# Changes to a nanobody modelled against single-stranded DNA-binding protein

Target, single-stranded DNA-binding protein: MKYIVSRIERVKKEGKAKETGNPYSLDFTNITVLVPVSDTDQYGSKETTYQYGSADNFAKLDALRGKLPCEVEMDLGIEMDKYGNPKTVFTDVKLPQAIKA

Starting binder, a 122-residue nanobody: QVQLVESGGGSVQAGGSLRLSCAASGSTSNINIMGWYRQAPGKQRELVAAINTFGATMYADFVKGRFTISRDNAKNTVYLQMNSLKPEDTAVYYCKAIDEAANYLRPSENYWGQGTQVTVSS

The site lies along the target's strands. The binder's CDR2 loop meets target Tyr50 and the stretch from Leu76 to Met80, while CDR1 and CDR3 converge on target Asn85, Pro86, Lys87 and Thr88. Numbering is sequential along each chain and follows no antibody scheme.

Every structure and binding outcome here is computed rather than measured. Each mutant is built from and compared with the reference, the best design so far, which is initially the starting binder.

## p.Ile33Gln/p.Met58Tyr/p.Glu100Asp/p.Pro107Met

These changes lower the binder's predicted affinity and are dropped. In CDR1, Gln33 bonds to the backbone of target Pro86 but gives up isoleucine's contact with Lys87. In CDR3, the shorter Asp100 keeps its hydrogen bonds to target Thr88 and also loses Lys87. Tyr58 loses target Glu79, and position 107 remains unengaged.

The pose shifts, bringing CDR1 to target Ser38, Asp39 and Asp41 while binder Lys96 and Ile98 leave Asn85 and Pro86. The new contacts apparently do not make up for the old.

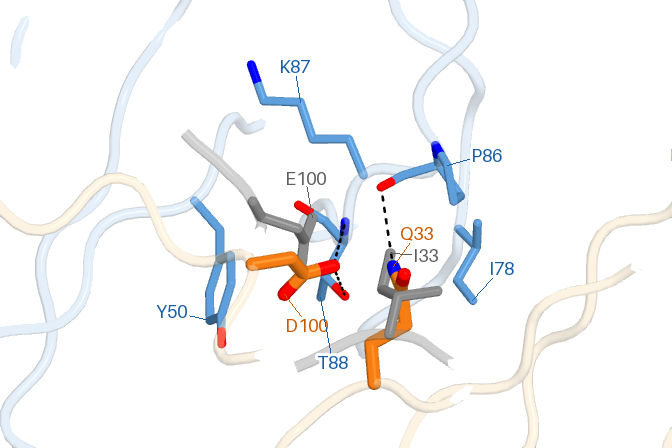
Binder p.Glu100Asp/p.Ile33Gln, with old side chains gray, new ones orange, and target residues including Pro86, Lys87 and Thr88 blue. Here and below, any dashes link polar atoms that lie close in one sampled model; the text follows the consensus of the predictions, so the two can differ.

## p.Ala50Gly/p.Ile98Tyr/p.Tyr104Arg/p.Ser108Thr

According to the structural model, this mutant binds less well, so the reference stands. Gly50 lacks the methyl group that rested on target Pro86. Arg104 loses tyrosine's contacts with target Gln51 and the Thr88 backbone, and position 108 stays unengaged. The larger Tyr98 touches target Asn85 as well as Pro86, but binder Lys96 loses Asn85 and Glu100 loses Lys87. A disturbed fit around Pro86 may contribute.

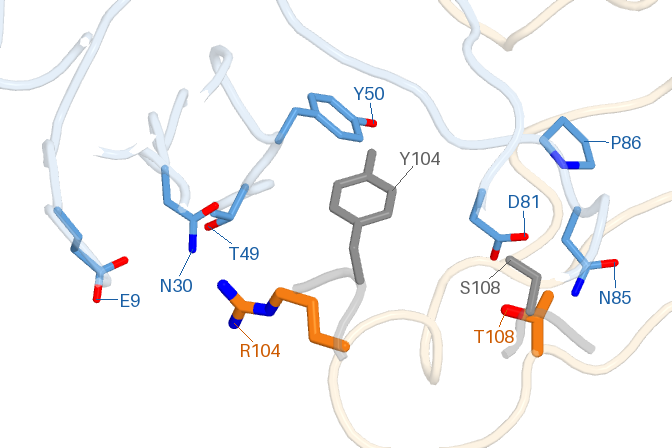
Binder p.Tyr104Arg/p.Ser108Thr, with target residues including Asn30, Thr49 and Tyr50.

## p.Phe54Leu/p.Ala102Glu/p.Asn103Lys/p.Tyr104Thr

This variant is predicted to bind about as well and is not kept. In CDR2, Leu54 retains target Leu76 but loses phenylalanine's contacts with Tyr3 and Tyr50. None of the new CDR3 side chains holds the target steadily. The lost aromatic contacts therefore seem dispensable in this combination.

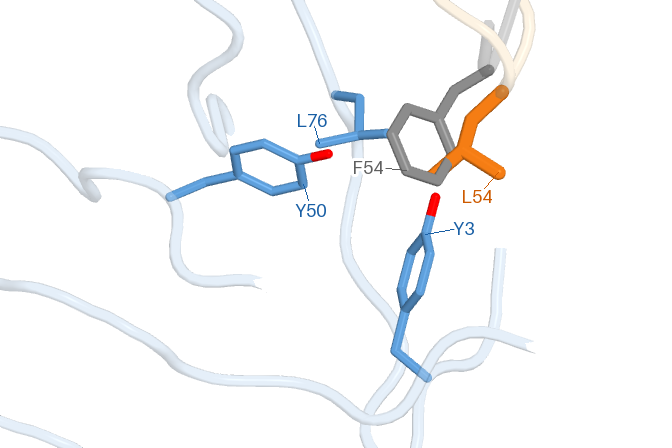
Binder p.Phe54Leu, with target Tyr3, Tyr50 and Leu76.

## p.Ile98Met/p.Pro107Glu

This pair neither helps nor hurts computed binding, and the reference stays. Met98 covers target Pro86 as isoleucine does, a reasonable exchange of nonpolar side chains against a proline ring. Position 107 remains free, and binder Ala102 settles against target Thr49.

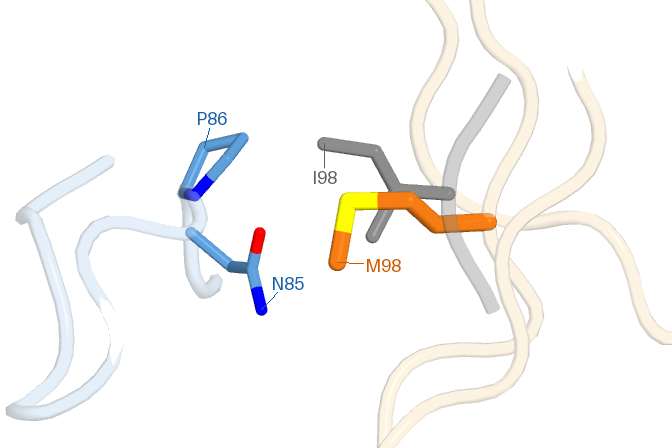
Binder p.Ile98Met, with target Asn85 and Pro86.

## p.Lys96Ser/p.Pro107Leu

This mutant is likely a wash for predicted affinity and is set aside. Serine is much shorter than lysine and loses the hydrogen bond to target Asn85, while position 107 still makes no lasting contact. That bond appears to contribute little.

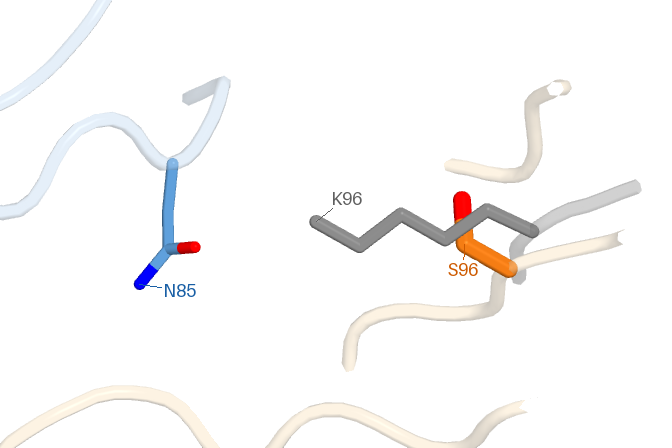
Binder p.Lys96Ser, with target Asn85.

## p.Ala50Arg/p.Asn52Leu/p.Phe54Val/p.Pro107Ile

Following these changes, the binder is expected to bind far less tightly, and they are discarded. It cannot be placed reliably, so only the old contacts offer clues. Arg50 puts a long, charged side chain where alanine meets target Pro86. Leu52 cannot form asparagine's hydrogen bond to target Thr88, and Val54 has less reach toward Tyr50 and Leu76. Any of these could matter more than the change at unengaged position 107.

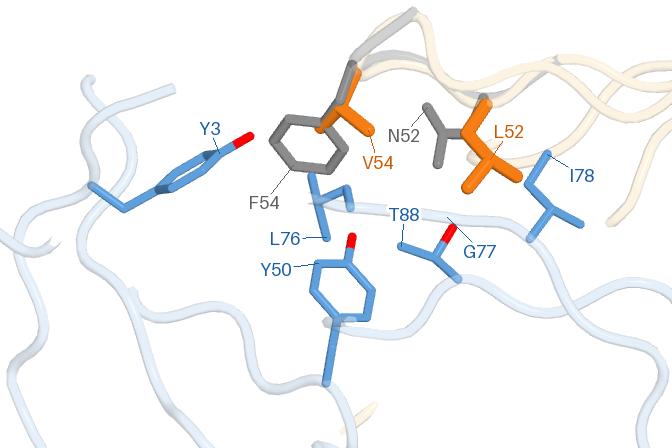
Binder p.Phe54Val/p.Asn52Leu laid onto the earlier design's pose, with target residues including Tyr50, Leu76, Ile78 and Thr88.

## p.Phe54Leu/p.Ala56Tyr/p.Glu100Lys/p.Tyr104Leu

With these changes, predicted affinity falls sharply, and the reference holds. Again no dependable pose emerges. Leu54 and the loss of Tyr104 were tolerated earlier, which points toward the other changes. Tyr56 may crowd target Leu76 and Gly77, where alanine fits. Lys100 replaces a hydrogen-bond acceptor at target Thr88 with a positive charge beside Lys87.

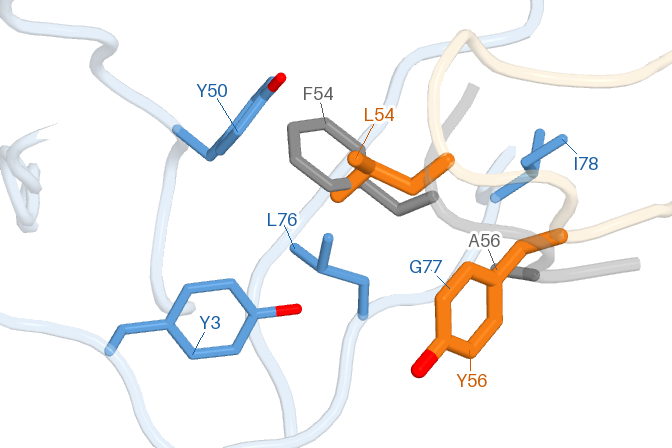
Binder p.Ala56Tyr/p.Phe54Leu, with target residues including Tyr50, Leu76 and Gly77.

## p.Ile33Val/p.Ala56Met/p.Tyr104Gly/p.Leu105Ile

The model leaves binding essentially unaffected by this set, which is not adopted. Val33 keeps target Pro86 and Lys87, and the flexible Met56 keeps Leu76 and Gly77. Gly104 and Ile105 only graze the target around Leu26.

Binder Glu100 loses its hold on the target Thr88 side chain but retains the backbone bond. New hydrogen bonds, from binder Tyr37 to the target Gly84 backbone and from the binder Asn103 backbone to target Asn30, may compensate.

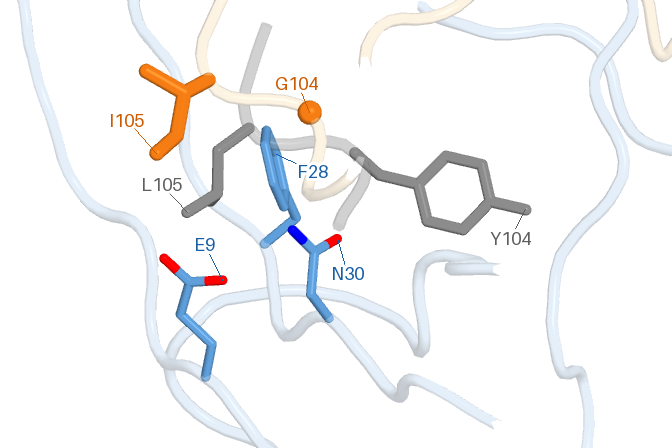
Binder p.Tyr104Gly/p.Leu105Ile, with the old binder laid onto the new pose and target Glu9, Phe28 and Asn30.

## p.Met58Phe/p.Tyr104Glu

This variant binds about as well in the prediction and is left behind. Phe58 preserves nonpolar contact with target Ile78 and Met80, though not Glu79. Glu104 has no steady partner, again suggesting that tyrosine's contacts with target Gln51 and Thr88 are expendable.

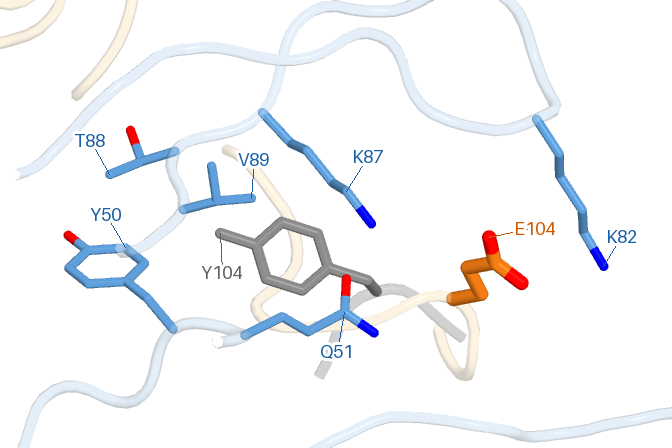
Binder p.Tyr104Glu, with target residues including Gln51, Lys87 and Thr88.

## p.Asn103Ser/p.Leu105Trp

These CDR3 changes neither help nor hurt modelled binding, so the reference remains. Position 103 stays unengaged. The large Trp105 ring reaches target Leu26, which leucine does not hold, but the added nonpolar contact brings no evident gain.

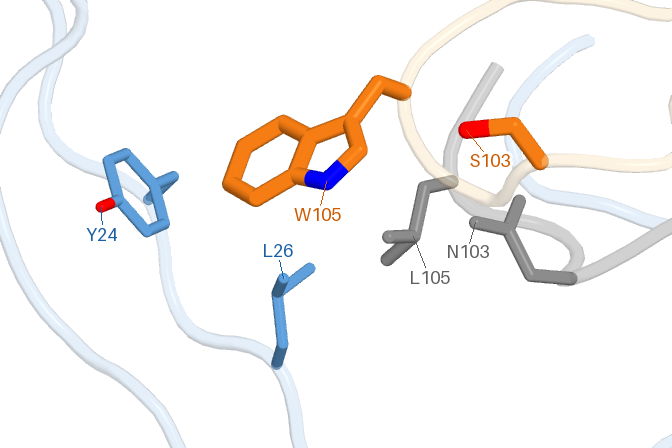
Binder p.Leu105Trp/p.Asn103Ser, with the old binder laid onto the new pose and target Tyr24 and Leu26.

## p.Phe54His/p.Tyr104Arg

This pair is a predicted setback and is dropped. His54 keeps target Tyr50 and Leu76 and adds a hydrogen bond to Tyr50, but loses Tyr3. Arg104 leaves target Gln51 and Thr88 for Phe28. A more polar ring may suit Leu76 poorly, or arginine may be unwelcome, since both mutants carrying Arg104 fare worse. The contacts do not settle which.

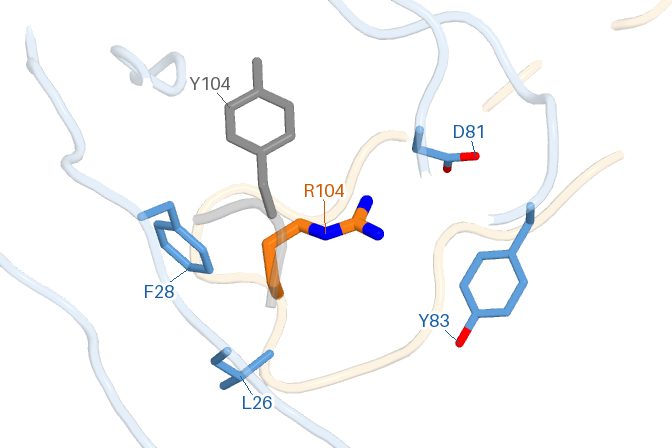
Binder p.Tyr104Arg, with the old binder laid onto the new pose and target residues including Leu26 and Phe28.

## p.Asn32Leu/p.Ala50Pro/p.Ala56Phe/p.Leu105Trp

Following these changes, the binder is expected to bind less tightly, and the reference is retained. Its position on the target is uncertain. Trp105 was tolerated before, and Asn32 only brushes target Tyr50 in the reference. Likelier causes are Pro50, which could distort the backbone facing target Pro86, and Phe56, another rigid ring beside Leu76 and Gly77.

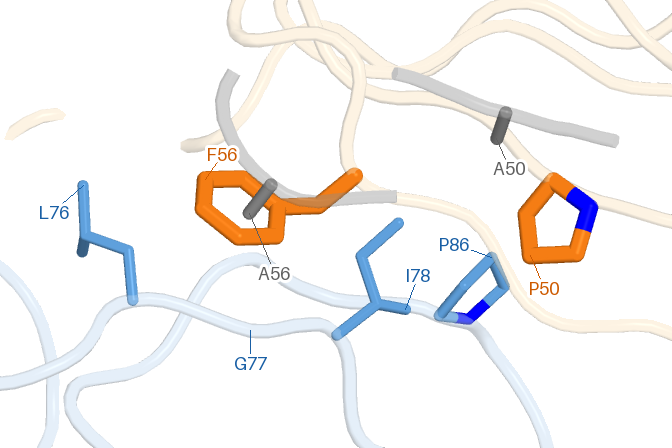
Binder p.Ala56Phe/p.Ala50Pro, with target Leu76, Gly77, Ile78 and Pro86.

## p.Ile51Asp/p.Tyr104Gly

With this pair, predicted affinity holds steady, and neither change is kept. Position 51 is only marginally in touch with target Ile78 before and after. Gly104 gives up tyrosine's bond to the target Thr88 backbone and skims Phe28 and Gln51, while binder Asn103 gains Thr49. This part of CDR3 seems adaptable.

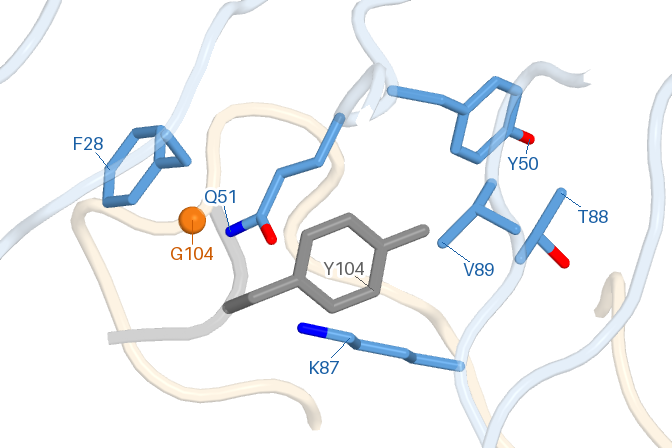
Binder p.Tyr104Gly, with target residues including Phe28, Gln51 and Thr88.

## p.Ala56Asn/p.Met58Leu

According to the model, this pair increases binding, and the mutant becomes the reference. Asn56 keeps alanine's contacts with target Leu76 and Gly77, adds Ile78, and hydrogen-bonds to the Leu76 backbone. A compact amide is well suited to an exposed strand backbone. Leu58 keeps target Ile78 and Met80 while losing Glu79, and binder Tyr37 gains a bond to the target Gly84 backbone. The bond from Asn56 is a plausible contributor, but neither change is tested alone.

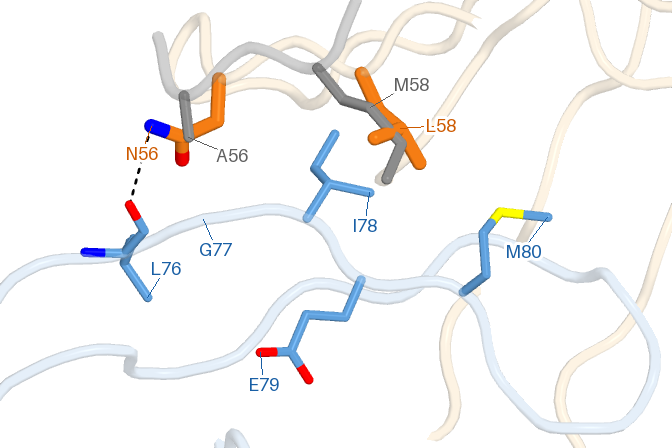
Binder p.Ala56Asn/p.Met58Leu, with target Leu76 through Met80.

## p.Phe54Tyr/p.Asp99Asn/p.Arg106Leu/p.Asn110His

This variant is predicted to bind better and becomes the reference, carrying Asn56 and Leu58 with it. Tyr54 preserves the ring's contacts with target Tyr50 and Leu76 and adds a hydrogen bond to Tyr50. His54 also made such a bond in a weaker mutant, so the bond alone guarantees nothing, and keeping a large ring may matter too.

His110 meets target Asn85, where asparagine had no steady contact. Positions 99 and 106 remain unengaged. The gain cannot be assigned to any one change.

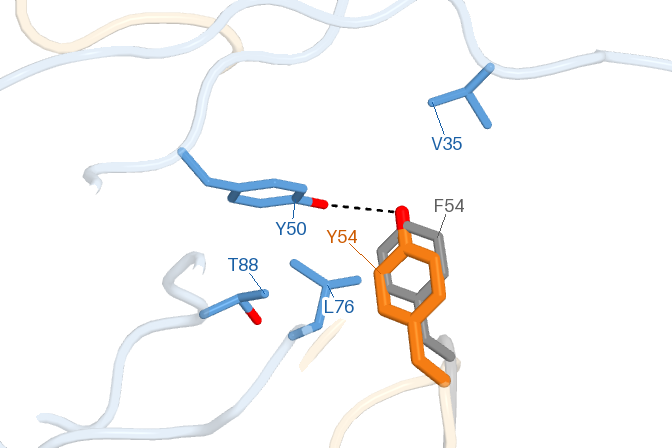
Binder p.Phe54Tyr, with target Val35, Tyr50, Leu76 and Thr88.

## p.Ala102Thr/p.Asn103Asp

This pair neither helps nor hurts computed binding and is not carried forward. In the current reference, the Ala102 backbone hydrogen-bonds to both the backbone and side chain of target Thr49. Thr102 makes only glancing contact there, and position 103 stays free. The contacts do not explain why losing those bonds costs so little.

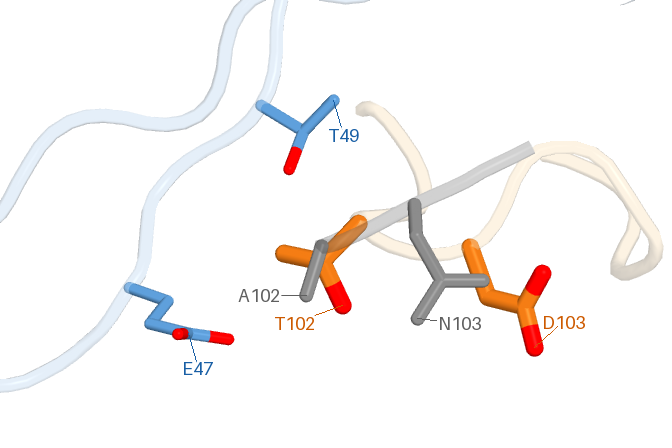
Binder p.Ala102Thr/p.Asn103Asp, with target Glu47 and Thr49.

## p.Asn30His/p.Lys96Tyr/p.Glu100Val/p.Tyr104Ile

This mutant is a predicted setback, and the reference stands. Nonpolar Val100 loses glutamate's hydrogen bonds to target Thr88 and its contact with Lys87. Tyr104, which now lies against target Val11, Leu26 and Phe28 in the reference, loses that patch as isoleucine. His30 drops a faint contact with target Lys46.

Tyr96 keeps the bond to target Asn85 and adds Pro86, while binder Asn32 and Tyr54 pick up Thr88. These gains seem insufficient to offset the CDR3 losses.

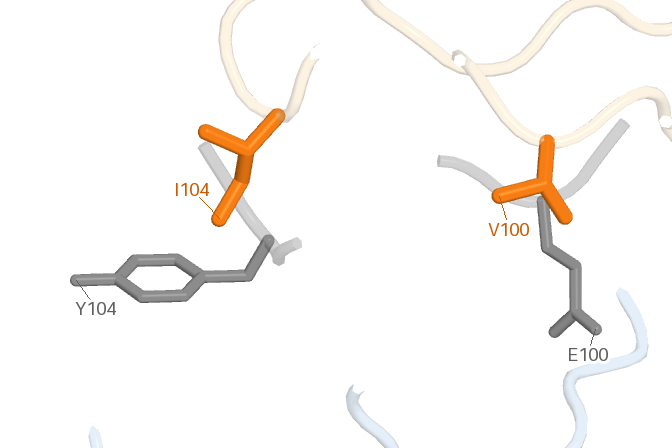
Binder p.Tyr104Ile/p.Glu100Val, with the old binder laid onto the new pose and no target residue close enough to draw.

## The resulting design

The best design overall carries p.Phe54Tyr/p.Ala56Asn/p.Met58Leu/p.Asp99Asn/p.Arg106Leu/p.Asn110His. It is predicted to bind far better than the starting binder, with moderate confidence in the interface.

Final binder: QVQLVESGGGSVQAGGSLRLSCAASGSTSNINIMGWYRQAPGKQRELVAAINTYGNTLYADFVKGRFTISRDNAKNTVYLQMNSLKPEDTAVYYCKAINEAANYLLPSEHYWGQGTQVTVSS

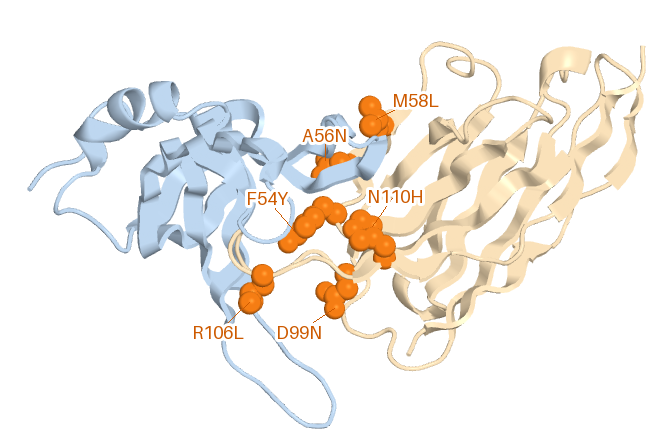
The whole final complex, with the target pale blue, the binder pale orange, and side chains that differ from the start as orange spheres.

## What the predictions favor

Along target Tyr50 and Leu76 to Met80, the predictions favor a CDR2 that combines nonpolar contact with well-placed hydrogen bonds. Binder Tyr54 supplies a ring and a hydroxyl at Tyr50, Asn56 bonds to the Leu76 backbone, and Leu58 covers Ile78 and Met80, with help at Met80 from framework Leu47. Binder Asn52 bridges target Ile78 and Thr88.

Around target Pro86, they favor a small Ala50 and aliphatic side chains at binder positions 33 and 98. Glu100 reaches target Lys87 and Thr88, and every mutant replacing it is predicted to be weaker. Binder Tyr37 meets target Gly84, and His110 joins the apparently dispensable Lys96 at Asn85. Binder positions 102 to 105 and 107 accept varied side chains, although Tyr104 is worth keeping once it lies on target Val11, Leu26 and Phe28.

The predictions argue against replacing binder Ala50, Asn52 or Glu100, and against an aromatic ring at 56 or arginine at 104. Each of these preferences remains an inference, because no change is tested alone.